# A nanobody against a putative Hyphomicrobiales transcriptional regulator

A tryptophan on a β-strand marks this site on a putative transcriptional regulator from Hyphomicrobiales. A phenylalanine and a proline extend the nonpolar surface, and helices add charged and polar side chains.

Target sequence, possibly a single domain: MMRATTMKMARAGLGWGVRELAERAGVTANTITRIENGADAKKSTMDAIQAALEQGAPDENGRWRFAEFISPDGVRIVEGGVAPPDE

Starting nanobody: EVQLVESGGGLVQPGGSLRLSCAASGFTISSNLMSWVRQAPGKGLEWIGRIYAHGSPSYNPSLKSLVTISRDNSKNTLYLQMNSLRAEDTATYYCATNVRSSPGSPRRVYWGQGTTVTVSS

The two are predicted to dock like this:
């Protein structure tokens, strides 16, 4: 399960601000800020945030990066394929 | 198995419109972020936009006025509507996603084969 500290690490590693994570997760920016400052959140809210970080997104150059949470308190940033197949 | 198949490309006149489709199998598009990316001849990849699992789209600001991303969850199909096409929009268009192929497997980025759009008078 993602924790507030690994949430912040993941979005920073992806280069996402609070507003960008909020948009991707379908929550408010205030929600992200409060969670990172130690507030409790509903499981459904935490699940939405975690899913957004794990799915990642392509950047403007089409490179897809995403977070992988590592038990118990780790996260790494993974870069998926850099280009489509040549077929 | 995860598969993405784009279709709907072809030759269009400048100023024309075109709707591309991306048929997905092996996963449910309503539970995953889906994205469109294009590559013009001799150029790098350019991100067009995405639709989040929760249903909201987000677009590359330079293309926002020209494109609309939608999906039909019952057909497990992603769409890209393009309007007011210009020669610079000539490219191969790809859909992509980041999904697990089975429960417990690591996520992988999957790309379709692409569909080619040529805008020429």
């Amino acid at each position: 399960m993602m924790r507030a500290t690994t949430m912040k690490m993941a979005r920073a590693g992806l280069g996402w601000g609070v507003r960008e994570l909020a948009e991707r997760a379908g929550v408010t920016a205030n929600t992200i800020t409060r969670i990172e400052n130690g507030a409790d959140a509903k499981k459904s809210t935490m699940d939405a945030i975690q899913a957004a970080l794990e799915q990642g997104a392509p950047d403007e150059n089409g490179r897809w990066r995403f977070a992988e949470f590592i038990s118990p308190d780790g996260v790494r940033i993974v870069e998926g394929g850099v280009a489509p197949p040549d077929e | 198995e995860v598969q993405l198949v784009e279709s709907g490309g072809g030759l269009v006149q400048p100023g024309g419109s075109l709707r591309l489709s991306c048929a997905a199998s092996g996963f449910t598009i309503s539970s995953n972020l889906m994205s469109w990316v294009r590559q013009a001849p001799g150029k790098g990849l350019e991100w067009i936009g995405r639709i989040y699992a929760h249903g909201s789209p987000s677009y590359n600001p330079s293309l926002k006025s020209l494109v609309t991303i939608s999906r039909d969850n019952s057909k497990n199909t992603l769409y890209l509507q393009m309007n007011s096409l210009r020669a610079e929009d000539t490219a191969t268009y790809y859909c992509a996603t980041n999904v697990r192929s089975s429960p417990g497997s690591p996520r992988r980025v999957y790309w379709g084969q692409g569909t080619t759009v040529t805008v020429s008078s």

Every structure and effect on binding described here comes from computation rather than experiment. Numbering is sequential along each chain and follows no antibody scheme.

## CDR2 and the charged helix

Trial 1 makes Y52L/S58Y in the starting design. Binder Tyr52 lies against target Glu23 and Arg24, while binder Ser58 grazes Glu23. Checked in silico, the pair looks like a downgrade and is dropped. No reliable pose emerges, so the lost aromatic packing is only a possible cause.

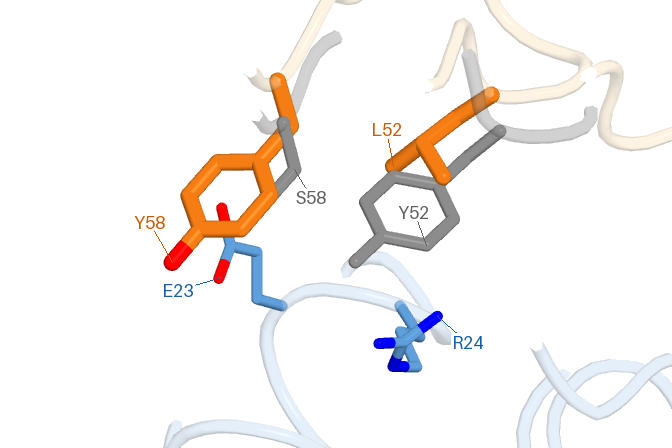
Y52L/S58Y beside target Glu23 and Arg24, with old side chains gray, new ones orange and target residues blue. Here and below, any dashes link polar atoms that lie close in one sampled model; only those that persist from model to model count as bonds in the text.

## Around the aromatic patch

Trial 2 makes N98P in CDR3. Binder Asn98 hydrogen-bonds to the backbone of target Glu54 and Gln55 and rests against Gln55, Trp64 and Phe66. Calculations indicate that the change disfavors complex formation, so the starting design remains the current lead. The pose is uncertain, but proline cannot donate hydrogen bonds and may distort the loop.

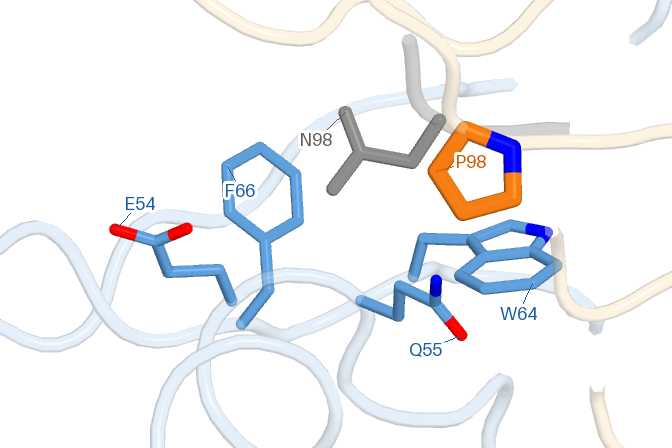
N98P with target Glu54, Gln55, Trp64 and Phe66.

Trial 3 makes R50S/V109T. Binder Arg50, in CDR2, bonds to the backbone of target Pro58 but sits near the like charge of target Arg24. CDR3's Val109 touches target Trp64 and Gly80. Given this pair, the model expects improved binding, and it becomes the current lead. Ser50 only brushes Pro58, Thr109 keeps valine's partners, and binder Trp111 gains contacts with target Gly81 and Val82. Reduced repulsion may help, though this trial cannot separate the changes.

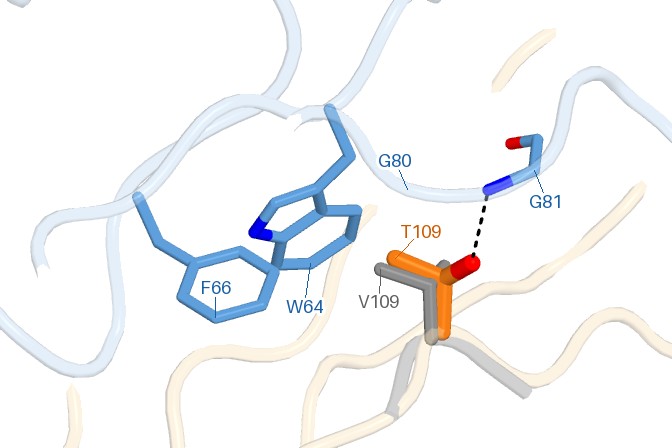
V109T with target Trp64, Phe66, Gly80 and Gly81.

Trial 4 makes N98M/T109H, replacing the backbone-bonding asparagine and the threonine beside target Trp64 and Gly80. The predicted effect is much weaker binding, and neither change is kept. The binder cannot be placed with confidence. Methionine lacks asparagine's amide, and histidine may crowd the patch.

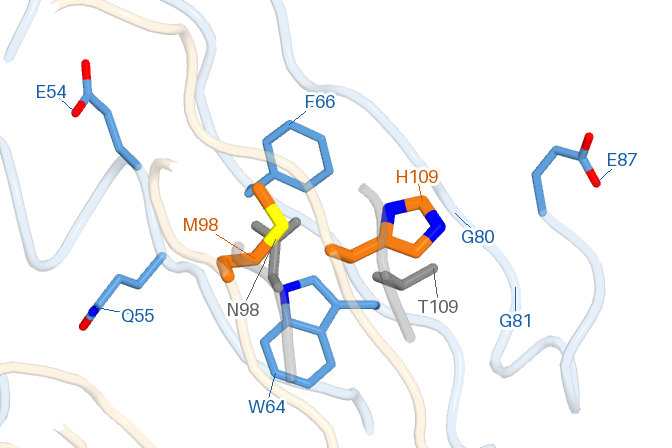
N98M/T109H with target Glu54, Gln55, Trp64, Phe66 and Gly80.

Trial 5 makes T109V alone, at the same contact with target Trp64 and Gly80. In silico, the reversion looks like an upgrade and is carried forward. Val109 adds target Phe66, and binder Gln39 and Leu45 reach target Asp86 and Pro84, respectively, although Trp111 loses its recent gains. A methyl probably suits this aromatic surface better than a hydroxyl. Only R50S now separates the current lead from the start, so it accounts for the gain so far.

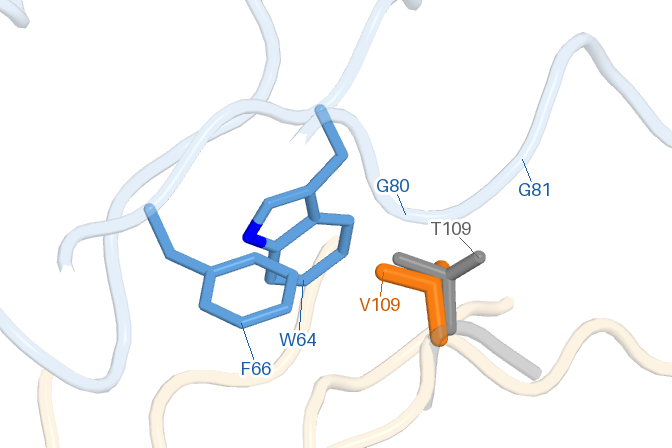
T109V with target Trp64, Phe66, Gly80 and Gly81.

## Facing target Arg24

Trial 6 makes L33E/S50R. Binder Leu33, in CDR1, touches target Trp64 and bonds through its backbone to Gln55, while binder Ser50 skims target Pro58. Calculations indicate that the pair strongly disfavors complex formation, and it is discarded. Glu33 forms a salt bridge with target Arg24 but leaves Trp64, Arg50 brings back the like charge, and binder Ser35 slips off Pro58 and Trp64. The salt bridge apparently cannot offset these costs.

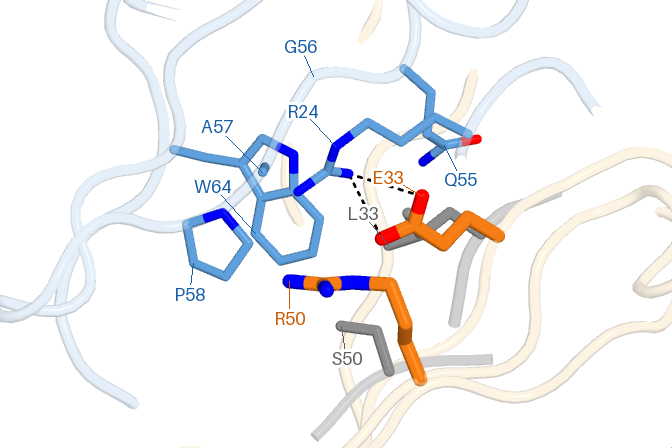
L33E/S50R with target Arg24, Gln55, Pro58 and Trp64.

## CDR3 near target Glu54 and Phe66

Trial 7 makes N98V/R107W. Binder Asn98 bonds to the backbone of target Glu54 and Gln55, and binder Arg107 lies along Glu54 and Phe66. Given these changes, the model expects greatly diminished binding, so the current lead stands. Val98 retains only Trp64, while Trp107 touches Glu54 and Gln55. Losing the hydrogen bonds and the contact with Phe66 plausibly explains the drop.

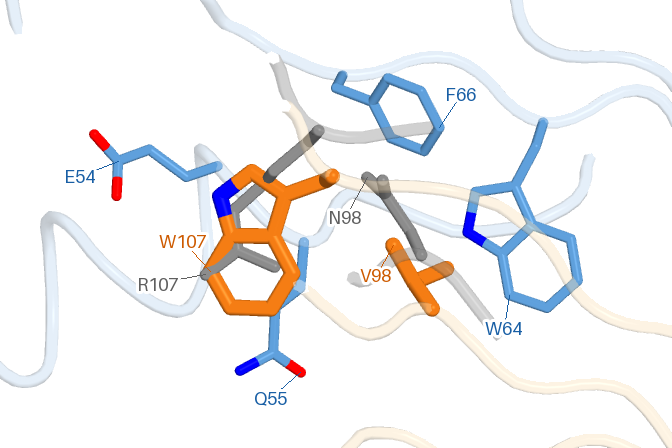
N98V/R107W with target Glu54, Gln55, Trp64 and Phe66.

Trial 8 makes R107L/V109P, replacing that arginine and the valine that covers target Trp64, Phe66 and Gly80. The likely effect, as computed, is far weaker binding, and the pair is set aside. There is no dependable pose to interpret, though proline could disturb the backbone at the base of CDR3.

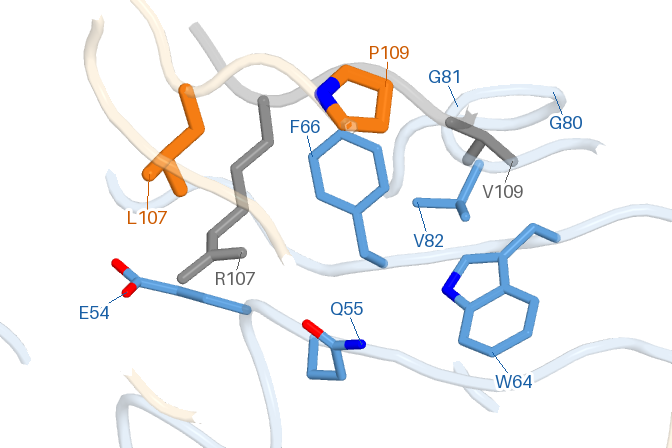
R107L/V109P with target Glu54, Trp64, Phe66 and Gly80.

## CDR1 and CDR2 near target Gln55 and Pro58

Trial 9 makes L33V/S35Y in CDR1. Both old residues touch target Trp64, with Leu33 also bonding to target Gln55 and Ser35 meeting Pro58. Checked in silico, this looks like an upgrade and becomes the current lead. Val33 keeps the backbone bond but leaves Trp64. Tyr35 covers target Ala57, Pro58 and Trp64 and hydrogen-bonds to Arg24 and the Gly56 backbone. A ring with a polar tip seems well matched to this mixed surface, although Val33 may contribute. Binder Gln39 and Trp47 lose contacts.

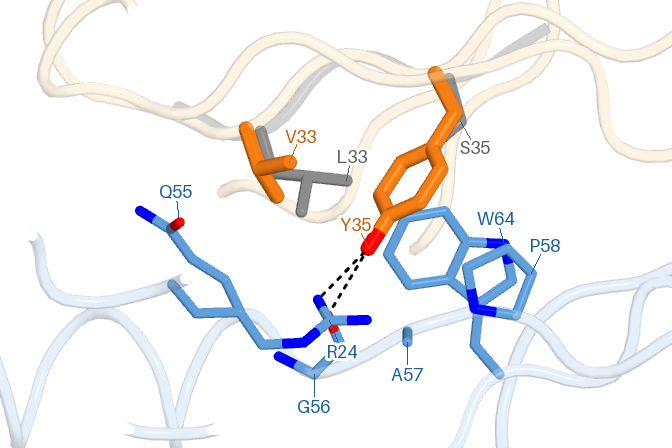
L33V/S35Y with target Arg24, Gln55, Gly56, Ala57, Pro58 and Trp64.

Trial 10 makes S31K/S50R. Binder Ser31 bonds through its backbone to target Gln55, and Ser50 now has no consistent partner. Calculations indicate that the pair favors complex formation, and both changes are kept. Lys31 makes the same bond and Arg50 again approaches target Arg24, which does not explain the gain. It may be indirect: binder Trp47 regains target Pro58 and bonds to the Asp59 backbone, and binder Tyr52 bonds to target Glu23, while Tyr35 releases Gly56 and Ala57.

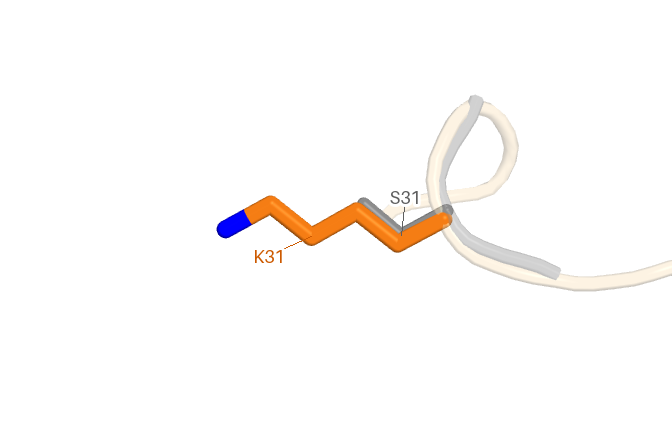
S31K, with no target residue near enough to draw.

Trial 11 makes Y35W/Y52V. Binder Tyr35 bonds to target Arg24 and covers Pro58 and Trp64, while binder Tyr52 bonds to target Glu23 and touches Arg24. With both replaced, the model expects sharply diminished binding, so the tyrosines stay. Trp35 preserves the packing without the Arg24 bond, Val52 merely grazes target Gln55, and binder Lys31 and Trp47 lose contacts. Weakened attachment to the charged helix is a likely cause.

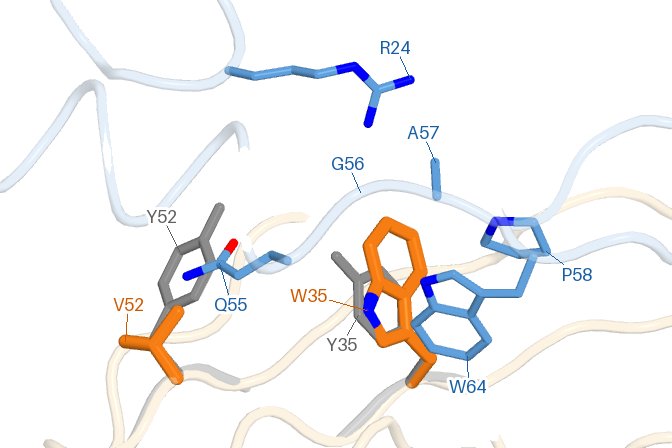
Y35W/Y52V, with the old binder overlaid on the new pose, near target Arg24, Gln55, Pro58 and Trp64.

## CDR3 and CDR1 around target Trp64

Trial 12 makes T97L/N98Y. Binder Thr97 hardly reaches target Trp64, whereas Asn98 touches Trp64 and Phe66 and bonds to the target backbone. The predicted effect is much weaker binding, and the current lead is unchanged. No trustworthy pose results. As with the other replacements of Asn98, loss of the compact amide is a reasonable suspect.

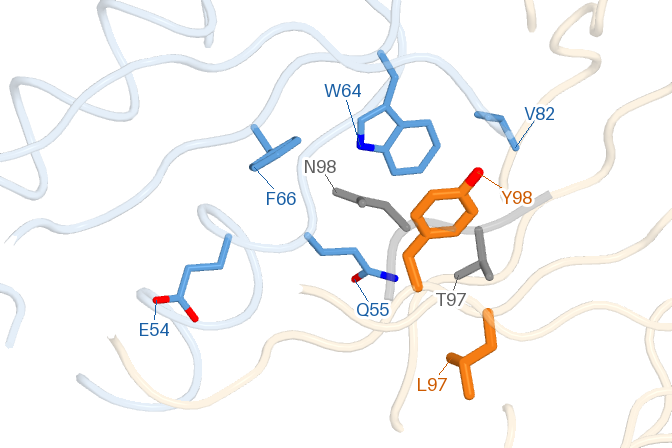
T97L/N98Y with target Glu54, Gln55, Trp64 and Phe66.

Trial 13 makes K31T/Y35S. Binder Lys31 has its backbone bond to target Gln55, and Tyr35 spans target Arg24, Pro58 and Trp64. In silico, this looks like a large downgrade and is dropped. Thr31 makes no lasting contact, and Ser35 scarcely reaches Pro58 and Trp64. Binder Trp47 and Tyr52 also lose hydrogen bonds, suggesting wider loosening.

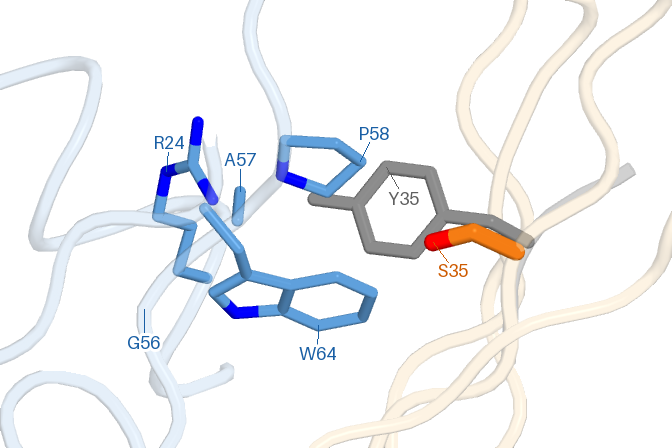
Y35S with target Arg24, Pro58 and Trp64.

Trial 14 makes N32V/V109I. Binder Asn32 brushes target Gln55, and Val109 now rests on target Trp64 and Gly81. Calculations indicate that the pair strongly disfavors complex formation, and it is not retained. Val32 still brushes Gln55, Ile109 loses Gly81, binder Lys31 loses its bond, and CDR2's hydrogen bonds rearrange. Either change might shift the binder, but the contacts do not clearly explain so large a drop.

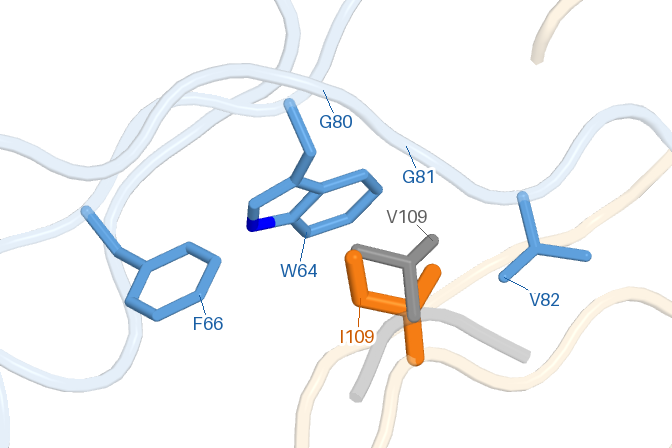
V109I with target Trp64, Phe66, Gly80, Gly81 and Val82.

Trial 15 makes Y35S/R107Y. Binder Tyr35 links target Arg24 to Pro58 and Trp64, while binder Arg107 forms a salt bridge with target Glu54 and touches Phe66. Given this pair, the model expects greatly diminished binding, and the current lead holds. Both positions keep their packing partners, but Ser35 misses Arg24 and Tyr107 trades the salt bridge for a hydrogen bond. Either loss could matter.

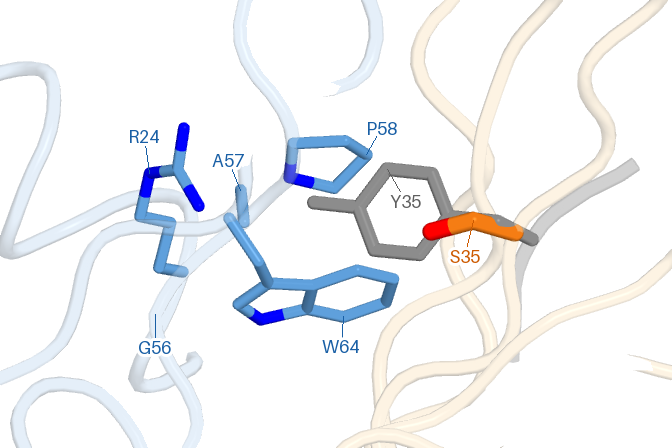
Y35S beside target Arg24, Gly56, Ala57, Pro58 and Trp64.

Trial 16 makes Y35S alone, replacing the tyrosine that meets target Arg24, Pro58 and Trp64. The expected effect is far weaker binding, so Tyr35 stays. Ser35 still touches Pro58 and Trp64, but the Arg24 bond disappears, along with hydrogen bonds from binder Trp47, Tyr52 and Ser58. This isolates the contribution of Tyr35, which probably both reaches Arg24 and helps seat its neighbors.

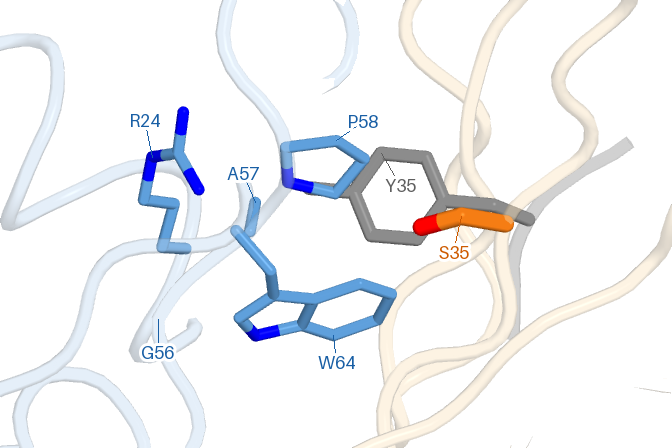
Y35S against target Arg24, Pro58 and Trp64.

## The whole interface

The best design comes from trial 10. It carries S31K/L33V/S35Y relative to the start and is predicted to bind far better, with a confidently modelled interface.

Its sequence: EVQLVESGGGLVQPGGSLRLSCAASGFTISKNVMYWVRQAPGKGLEWIGRIYAHGSPSYNPSLKSLVTISRDNSKNTLYLQMNSLRAEDTATYYCATNVRSSPGSPRRVYWGQGTTVTVSS

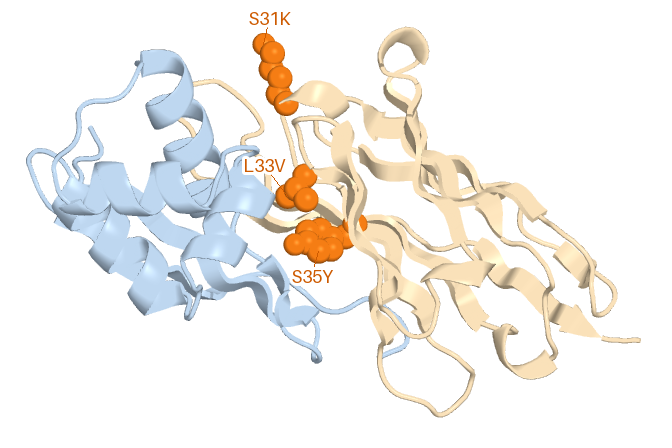
The whole complex, with the target pale blue, the binder pale orange and the side chains of S31K/L33V/S35Y as orange spheres.

The predictions favor a binder that surrounds target Trp64 while hydrogen-bonding to the nearby helices. The clearest preferences are tyrosine at binder position 35 for its ring and hydroxyl, asparagine at 98 for bonds to the target backbone, and compact, nonpolar valine at 109. Binder Tyr52 against target Glu23 and binder Arg107 against target Glu54 also appear worth keeping, as do the binder's Lys31 and Val33, though these positions are tested only in pairs. Framework Leu45, Tyr94 and Trp111 meet the target loop around Pro84 and are never varied. Binder position 50 depends on context: serine helps the starting design, yet arginine is accommodated alongside Lys31, Val33 and Tyr35.

The predictions argue against shrinking binder Tyr35, replacing Asn98, or putting a polar side chain at 109. With less certainty, they also disfavor proline or extra bulk at 109, and glutamate at 33 despite its salt bridge.